Biochemist: A phenylalanine stands out on one strand of the site, between two lysines. It belongs to our target, a thioredoxin-dependent peroxiredoxin from Bacteroidota, possibly just one domain of it.

The target reads: MAVTKTAPTQLKPGKKAPSFRAVDQDGNPFQSKDLLGKKWVLFFYPADLTPTCTVEACNLRDHFKQLKKAGYEVVGISKGDAASKKKFAEKHDLPYRLLADEQLTIAAKFGVFGEKLFMGKVIEGIFRTTFVIDEEGKIERIIDQVKSKIAAEQILEGKG

The starting binder, a nanobody numbered sequentially rather than by an antibody scheme, reads: QVQLVESGGGLVQAGGSLRLSCAASGSLDDYDLVGWYRQAPGKQREVVATSLFGIELLYADSVKGRFTISRDNDKNTVDLQMNNLKPEDTADYYCRASEDWDDDGDESYWGQGTQVTVSS

Predicted complex (target, then binder):
């Protein structure tokens, strides 16, 4: 049975982003509540070191100073463990935190985890989605059509 | 932003082998899906074999065990080794590259195709 076209996340701008805890690539604890008072972006990506995930991460790296100047903290999250995140960050000199969502529970909270049928195989994973979160912890914007080569531009051009 | 050119098609007797090659004008490292599709006369285009996320090789049930997809990122090529060919494999074969593996082809790059005819 073919999976029907998936709908975007059910979260909406104006609502509080789900709170969560994770570990980053260095094994340091992360709590989303520690970012209250700061603007930030949470970018979900399917897997470390795959072609388009690498393009997206490097685009964000290359524009990191521009994102910080615009007031954004940058946080990435995907499946896999902290060691995988460290390999990804070190290989590409990524300057921001990458969070391990080993059980995909955080992706599920954000509604960006699902199943798609491809060539007779059910593929489970994270849909590439970026949440722009304001100082009060509310979702300001959802970018659910992320284009990896211009990921930072999509964040910066939408601020207005 | 990539141009794809297929080669290696032709006439072959059932049980024979062919190797198709797809040459890309640029790096295939930027695409989550690189693969081969085919279209028989009067039928819709169907997926044959793909290299997904640069690491996962998937095959249609009708070609498993007979066809092998491989990539050479230094040469920017993706090849399809077709063994034990059957008349049912007769089709135009197309190379595809897509940044979004789950699109329906509208945002993909396709080659012009190479024809394979398998005679009994």
């Amino acid at each position: 049975m073919a999976v029907t076209k998936t709908a975007p996340t059910q979260l909406k701008p104006g609502k509080k982003a789900p709170s969560f805890r994770a570990v980053d690539q260095d094994g340091n604890p992360f709590q989303s509540k520690d970012l209250l008072g700061k603007k930030w972006v949470l970018f979900f990506y399917p897997a470390d070191l795959t072609p388009t995930c690498t393009v997206e991460a490097c685009n964000l790296r290359d524009h990191f100073k521009q994102l910080k100047k615009a007031g954004y903290e940058v946080v990435g999250i995907s499946k896999g463990d902290a060691a995988s995140k460290k390999k990804f960050a070190e290989k590409h000199d990524l300057p921001y935190r990458l969070l391990a969502d080993e059980q995909l529970t955080i992706a599920a909270k954000f509604g960006v985890f699902g199943e798609k049928l491809f060539m007779g195989k059910v593929i489970e994973g994270i849909f590439r989605t970026t949440f722009v979160i304001d100082e009060e912890g509310k979702i300001e914007r959802i970018i659910d059509q992320v284009k990896s080569k211009i990921a930072a531009e999509q964040i910066l051009e939408g601020k207005g | 932003q990539v141009q794809l050119v297929e080669s290696g098609g032709g006439l072959v007797q059932a049980g024979g082998s062919l190797r198709l090659s797809c040459a890309a004008s640029g790096s295939l490292d930027d695409y989550d899906l690189v693969g081969w599709y085919r279209q028989a006369p009067g039928k819709q285009r169907e997926v044959v074999a793909t290299s997904l996320f640069g690491i996962e090789l998937l095959y249609a049930d009708s070609v498993k065990g007979r066809f092998t997809i491989s990539r050479d990122n230094d040469k920017n090529t993706v090849d399809l080794q077709m063994n034990n060919l059957k008349p049912e494999d007769t089709a135009d074969y197309y190379c595809r590259a897509s940044e979004d593996w789950d699109d329906d082809g509208d945002e993909s790059y396709w080659g012009q195709g190479t024809q394979v005819t398998v005679s009994s």

Structural biologist: Every structure and binding change here is computed, with no measurement to confirm it. The best design so far serves as the template for each variant, beginning with this nanobody, which has no reliably predicted pose.

Biochemist: Which way do the binder replacements Asp29→Ser in CDR1, and Glu99→Asp and Asp102→Glu in CDR3, push binding?

Structural biologist: Neither way; predicted binding stays about level, so the template stands. One charge goes and two acids change length, but the pose remains too uncertain to assign contacts.

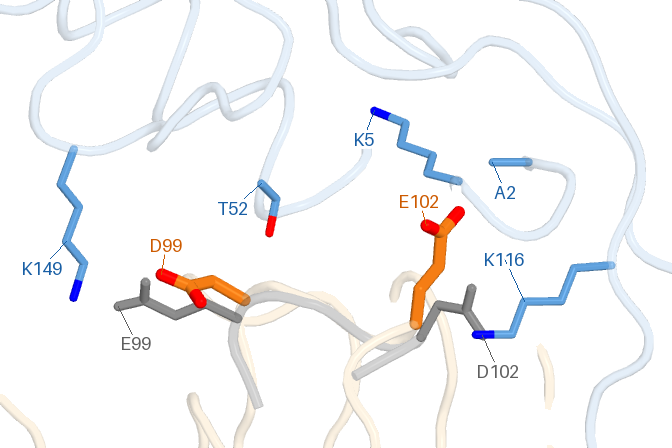
Asp102→Glu and Glu99→Asp with target Lys5, Thr52, Lys116 and Lys149, showing old side chains in gray, new ones in orange and target residues in blue. Dashes in these pictures mark polar contacts in a single prediction; the description keeps to bonds found in a majority of the models.

Biochemist: Do Glu56→Gly and Leu58→Phe in CDR2, with Glu107→Asp in CDR3, reduce affinity?

Structural biologist: Yes, predicted affinity falls. CDR2 trades an acid for flexibility and gains a ring, but neither design docks convincingly, so contacts cannot explain the decline.

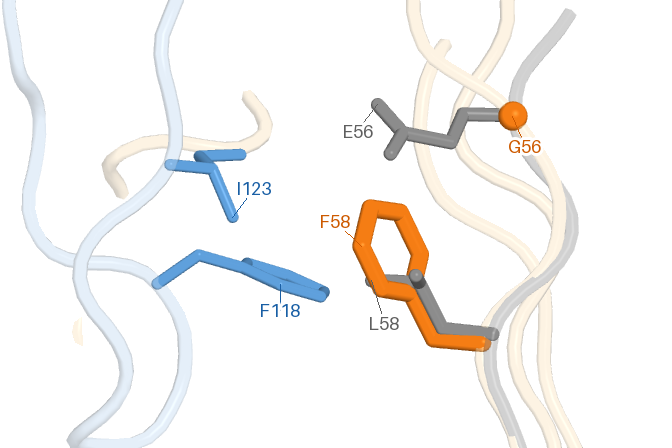
Leu58→Phe and Glu56→Gly with target Phe118 and Ile123, the old binder laid onto the new pose.

Biochemist: Does a variant with Asp32→Gln in CDR1, Thr50→Trp in CDR2 and Asp102→Tyr outperform the template?

Structural biologist: No, it is predicted to underperform. It sheds two acids and adds two bulky aromatics, still without a dependable pose to interpret.

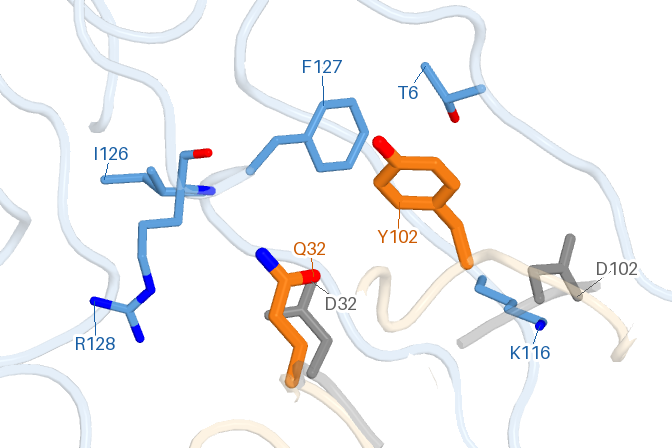
Asp102→Tyr and Asp32→Gln with target Lys116, Phe127 and Arg128, the old binder laid onto the new pose.

Biochemist: Where do Asp29→Asn, Phe53→Leu and Leu58→Phe take binding?

Structural biologist: Downward, in the prediction. CDR1 loses a charge and an aromatic ring moves along CDR2. The placement stays uncertain and the cause unclear.

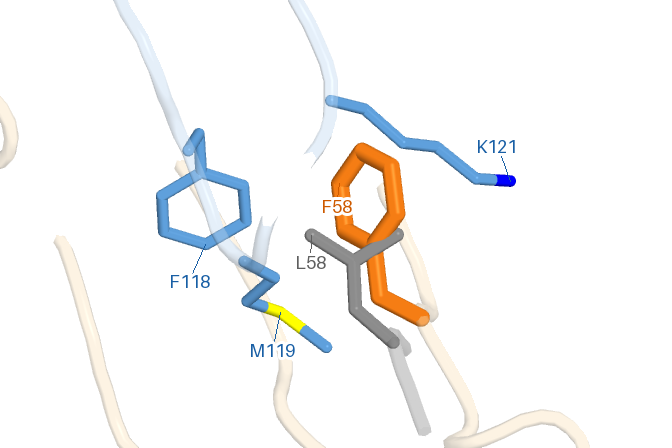
Leu58→Phe with target Phe118, Met119 and Lys121.

Biochemist: Do Phe53→Trp, Glu56→Gly and Asp102→Glu together lower affinity?

Structural biologist: No, they raise predicted affinity, and this becomes the template. A credible pose now appears. Trp53 lays its broad ring against target Thr50 and Pro51, while Glu102 forms salt bridges with target Lys5 and Lys116 and packs against the latter. Gly56 makes no lasting contact.

Biochemist: Can we credit one replacement?

Structural biologist: Not cleanly. Glu102 and Gly56 each appear in an earlier variant without a gain, which makes Trp53 a candidate, but the combination may be what matters.

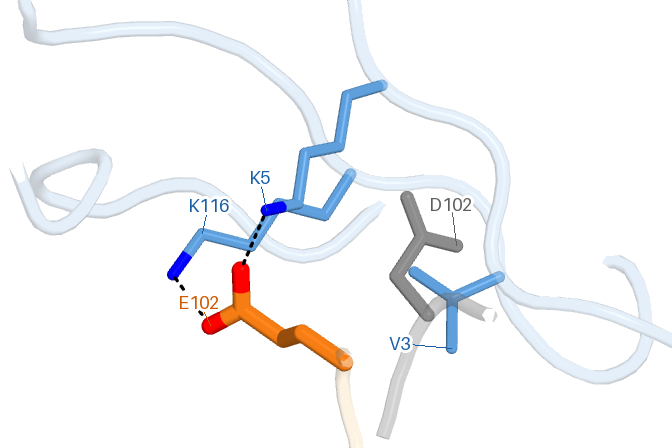
Asp102→Glu with target Val3, Lys5 and Lys116.

Biochemist: Is it fair to say that Ser98→Lys, Glu99→Asp and Gly105→Asp, all in CDR3, beat this template?

Structural biologist: Yes, by prediction, and all three carry forward. Asp105 makes a salt bridge to target Lys147, where glycine has no steady contact. Asp99 retains the glutamate's bridge to target Lys149 and its backbone hydrogen bond to target Thr52. Neither residue at 98 engages the target, so the added charge pair is the likeliest explanation.

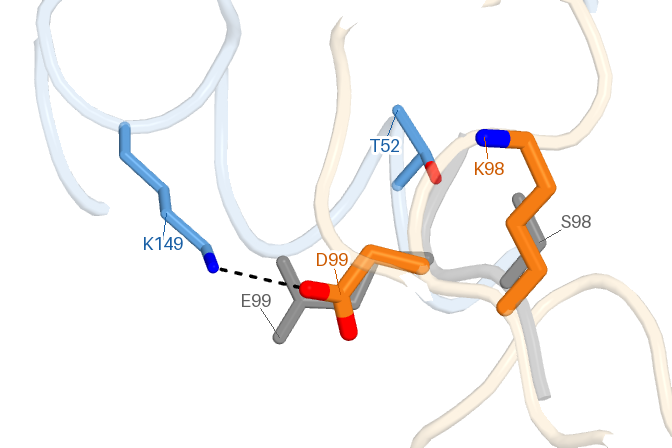
Glu99→Asp and Ser98→Lys with target Thr52 and Lys149.

Biochemist: In which direction do Leu57→Glu in CDR2 and Asp106→Ser in CDR3 move binding?

Structural biologist: Upward, as computed, making this the template. Position 57 has no persistent target contact before or after, and Ser106 gives up the aspartate's faint touch on target Lys149. The contacts do not account for the gain.

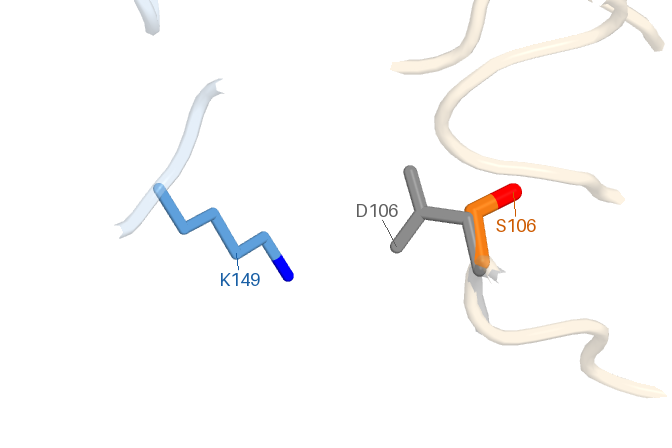
Asp106→Ser with target Lys149.

Biochemist: Does affinity drop with Tyr31→Phe, Thr50→Leu and Glu102→Arg on the binder?

Structural biologist: Yes, the predicted drop is large, and the pose becomes unreliable. In the template, Tyr31 only grazes target Pro51, binder Thr50 rests against target Met119, and Glu102 bridges target Lys5 and Lys116. Arginine would put positive charge beside both lysines, a plausible cause, though the other replacements may contribute.

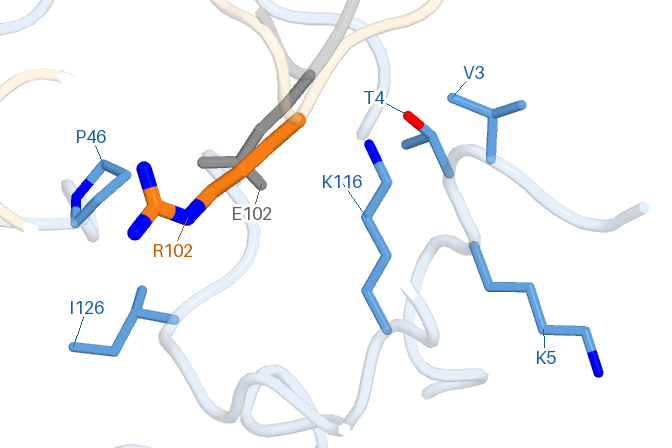
Glu102→Arg with target Val3, Lys5 and Lys116.

Biochemist: Does the variant with Leu52→Tyr in CDR2 and Trp101→Tyr in CDR3 outdo the template?

Structural biologist: No, it is predicted to fall far behind, with no trustworthy pose. Leu52 and Trp101 both lie against target Phe118, and the tryptophan also covers target Val3, Lys116 and Ile123. Tyrosine is bulkier than the leucine and smaller than the tryptophan, so it may fit this largely nonpolar patch poorly from either position.

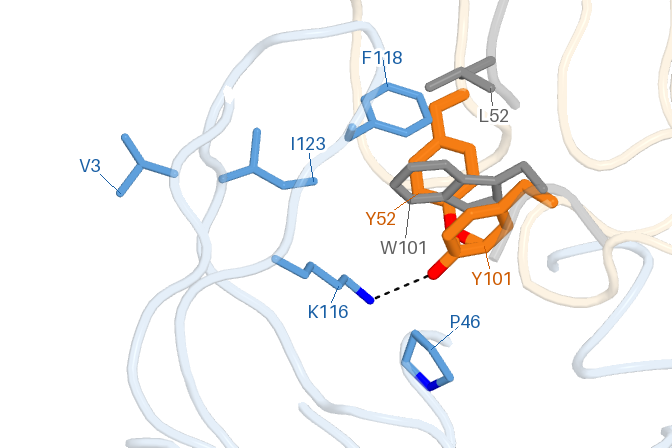
Trp101→Tyr and Leu52→Tyr with target Val3, Lys116, Phe118 and Ile123.

Biochemist: Which way does binding go with Asp30→Tyr, Leu58→Val and Tyr59→Ser?

Structural biologist: Sharply down, the prediction says. Leu58 reaches target Phe118, Met119 and Lys121, whereas the shorter valine misses the lysine. Positions 30 and 59 just brush target Pro51 and Met119, respectively, before and after. Lost reach may matter, but seems a modest change for so large a fall.

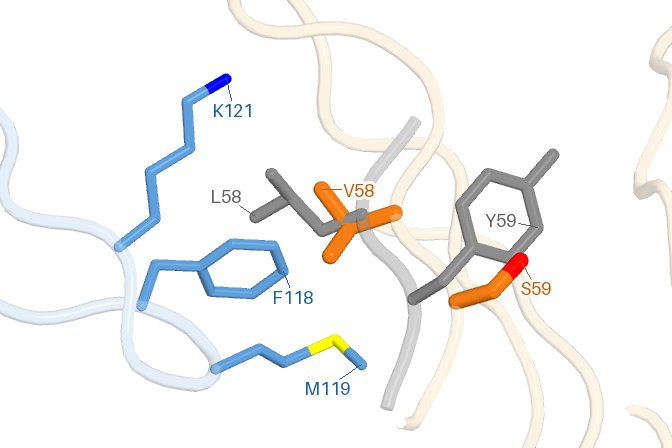
Leu58→Val and Tyr59→Ser with target Phe118, Met119 and Lys121.

Biochemist: Do Leu58→Gln and Asp105→Trp weaken binding?

Structural biologist: Yes, predicted binding is much weaker. Gln58 touches the same three target residues as leucine, but brings a polar amide to a greasy surface. Trp105 merely skims target Lys147, where aspartate makes a salt bridge. Either change could be costly.

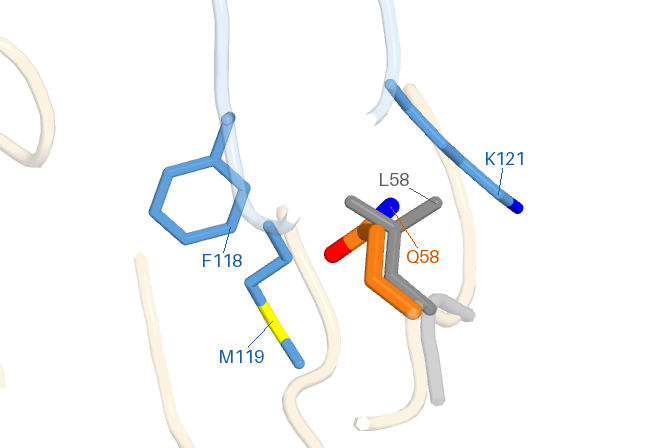
Leu58→Gln with target Phe118, Met119 and Lys121.

Biochemist: Would you say Asp29→Ser, Gly54→Leu and Leu58→Phe improve on the template?

Structural biologist: No, the variant is predicted to bind less well. Phe58 keeps the leucine's partners and adds target Ile123. Leu54 gains a light touch on target Thr50, and Ser29 grazes target Pro51 as the aspartate does. The extra contacts leave the loss unexplained, although replacing glycine might strain CDR2.

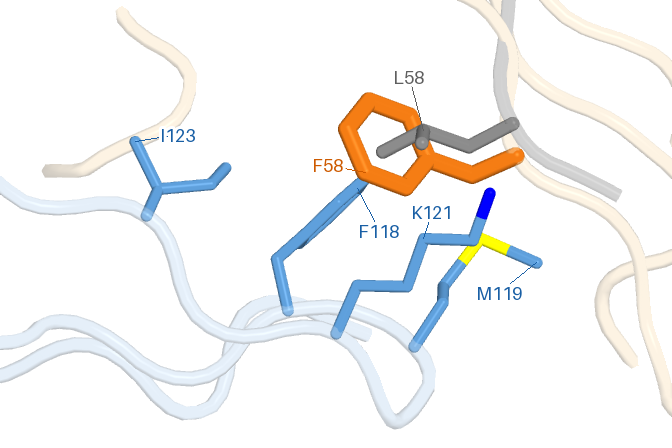
Leu58→Phe with target Phe118, Met119, Lys121 and Ile123.

Biochemist: Where do Asp30→Trp, Leu33→Ile and Asp100→Ser push binding?

Structural biologist: Far downward in the model, which no longer places the binder reliably. In the template, Leu33 sits against target Phe118, Asp100 against target Thr52, and Asp30 at the fringe by target Pro51. Isoleucine's earlier branch or serine's smaller size could disturb that fit, but the effects cannot be separated.

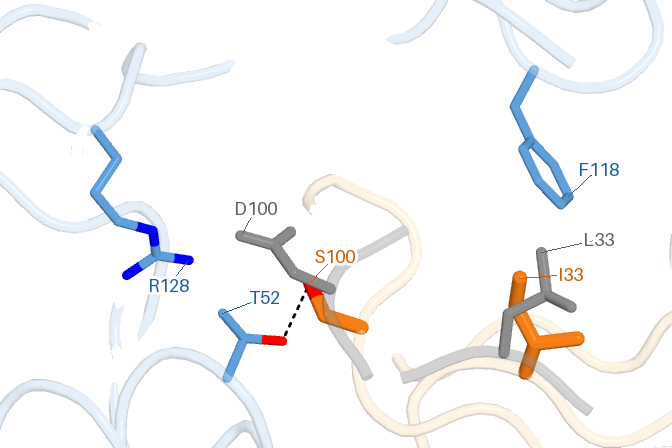
Asp100→Ser and Leu33→Ile with target Thr52, Phe118 and Arg128.

Biochemist: Do Asp32→Gln, Trp101→Tyr and Asp104→Ser reduce affinity?

Structural biologist: Yes, predicted affinity falls steeply. Asp32 hydrogen-bonds to both the backbone and side chain of target Thr52, and glutamine loses the backbone bond. Tyr101 keeps target Val3 and Phe118 but lets go of Lys116 and Ile123. Ser104 loses the aspartate's contact with target Ala2. Both variants with Tyr101 fare badly, suggesting that the larger ring matters.

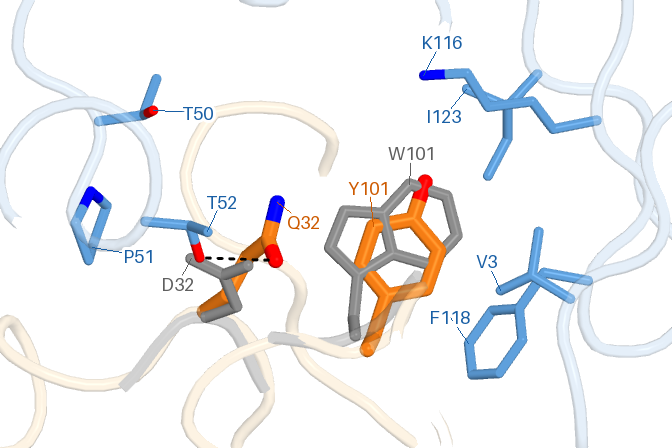
Trp101→Tyr and Asp32→Gln with target Val3, Thr52, Lys116, Phe118 and Ile123.

Biochemist: Does a binder with Asp30→Glu, Asp32→Lys and Thr50→Ser outperform the template?

Structural biologist: No, it is predicted to do far worse, and its pose is uncertain. Lysine cannot accept hydrogen bonds as Asp32 does from target Thr52, which may be the main cost. Serine also lacks threonine's methyl group beside target Met119, while Asp30 has only its marginal contact with target Pro51 to lose.

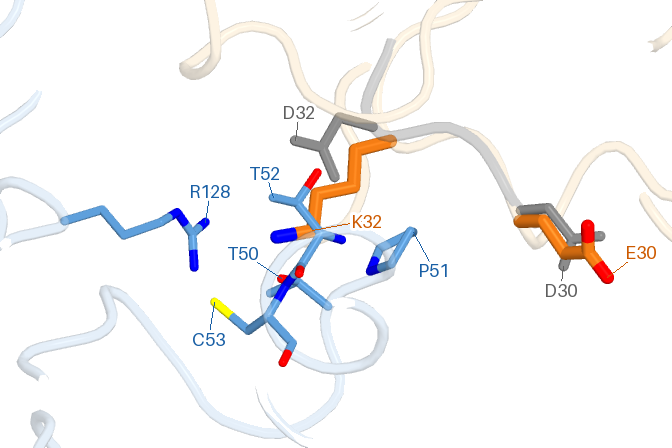
Asp32→Lys and Asp30→Glu with target Pro51, Thr52 and Arg128, the variant laid onto the earlier design's pose.

Biochemist: Which design comes out best overall?

Structural biologist: The template carrying Phe53→Trp, Glu56→Gly, Leu57→Glu, Ser98→Lys, Glu99→Asp, Asp102→Glu, Gly105→Asp and Asp106→Ser. It is predicted to bind far better than the starting nanobody, with moderate confidence in its interface.

Its sequence is: QVQLVESGGGLVQAGGSLRLSCAASGSLDDYDLVGWYRQAPGKQREVVATSLWGIGELYADSVKGRFTISRDNDKNTVDLQMNNLKPEDTADYYCRAKDDWEDDDSESYWGQGTQVTVSS

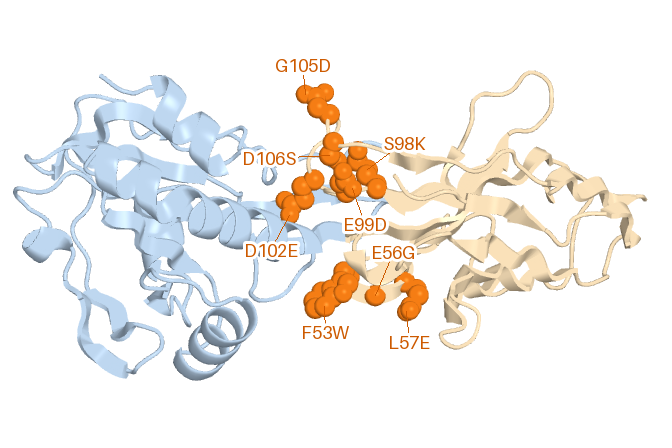
The whole final complex, with the target in pale blue, the binder in pale orange and side chains that differ from the start as orange spheres.

Biochemist: So what does this target want from a binder?

Structural biologist: The predictions favor nonpolar packing around target Phe118, supplied by binder Leu33, Leu52, Leu58 and Trp101. Binder Val47 and Thr50 extend that patch to target Met119, and Ile55 to target Ile123. Beside the target's Pro51 and Thr52, they favor a broad aromatic at binder 53 and a short hydrogen-bond acceptor, aspartate, at 32. They also favor CDR3 acids facing the target's lysines: Glu102 for Lys5 and Lys116, Asp103 and Asp105 for Lys147, and Asp99 for Lys149.

Biochemist: And what should we avoid?

Structural biologist: The predictions disfavor positive charge at binder 32 or 102, a smaller ring at 101, losing the acid at 105, and trading Leu58 for something shorter, polar or aromatic. Since replacements always come in groups here, each of these preferences is an inference.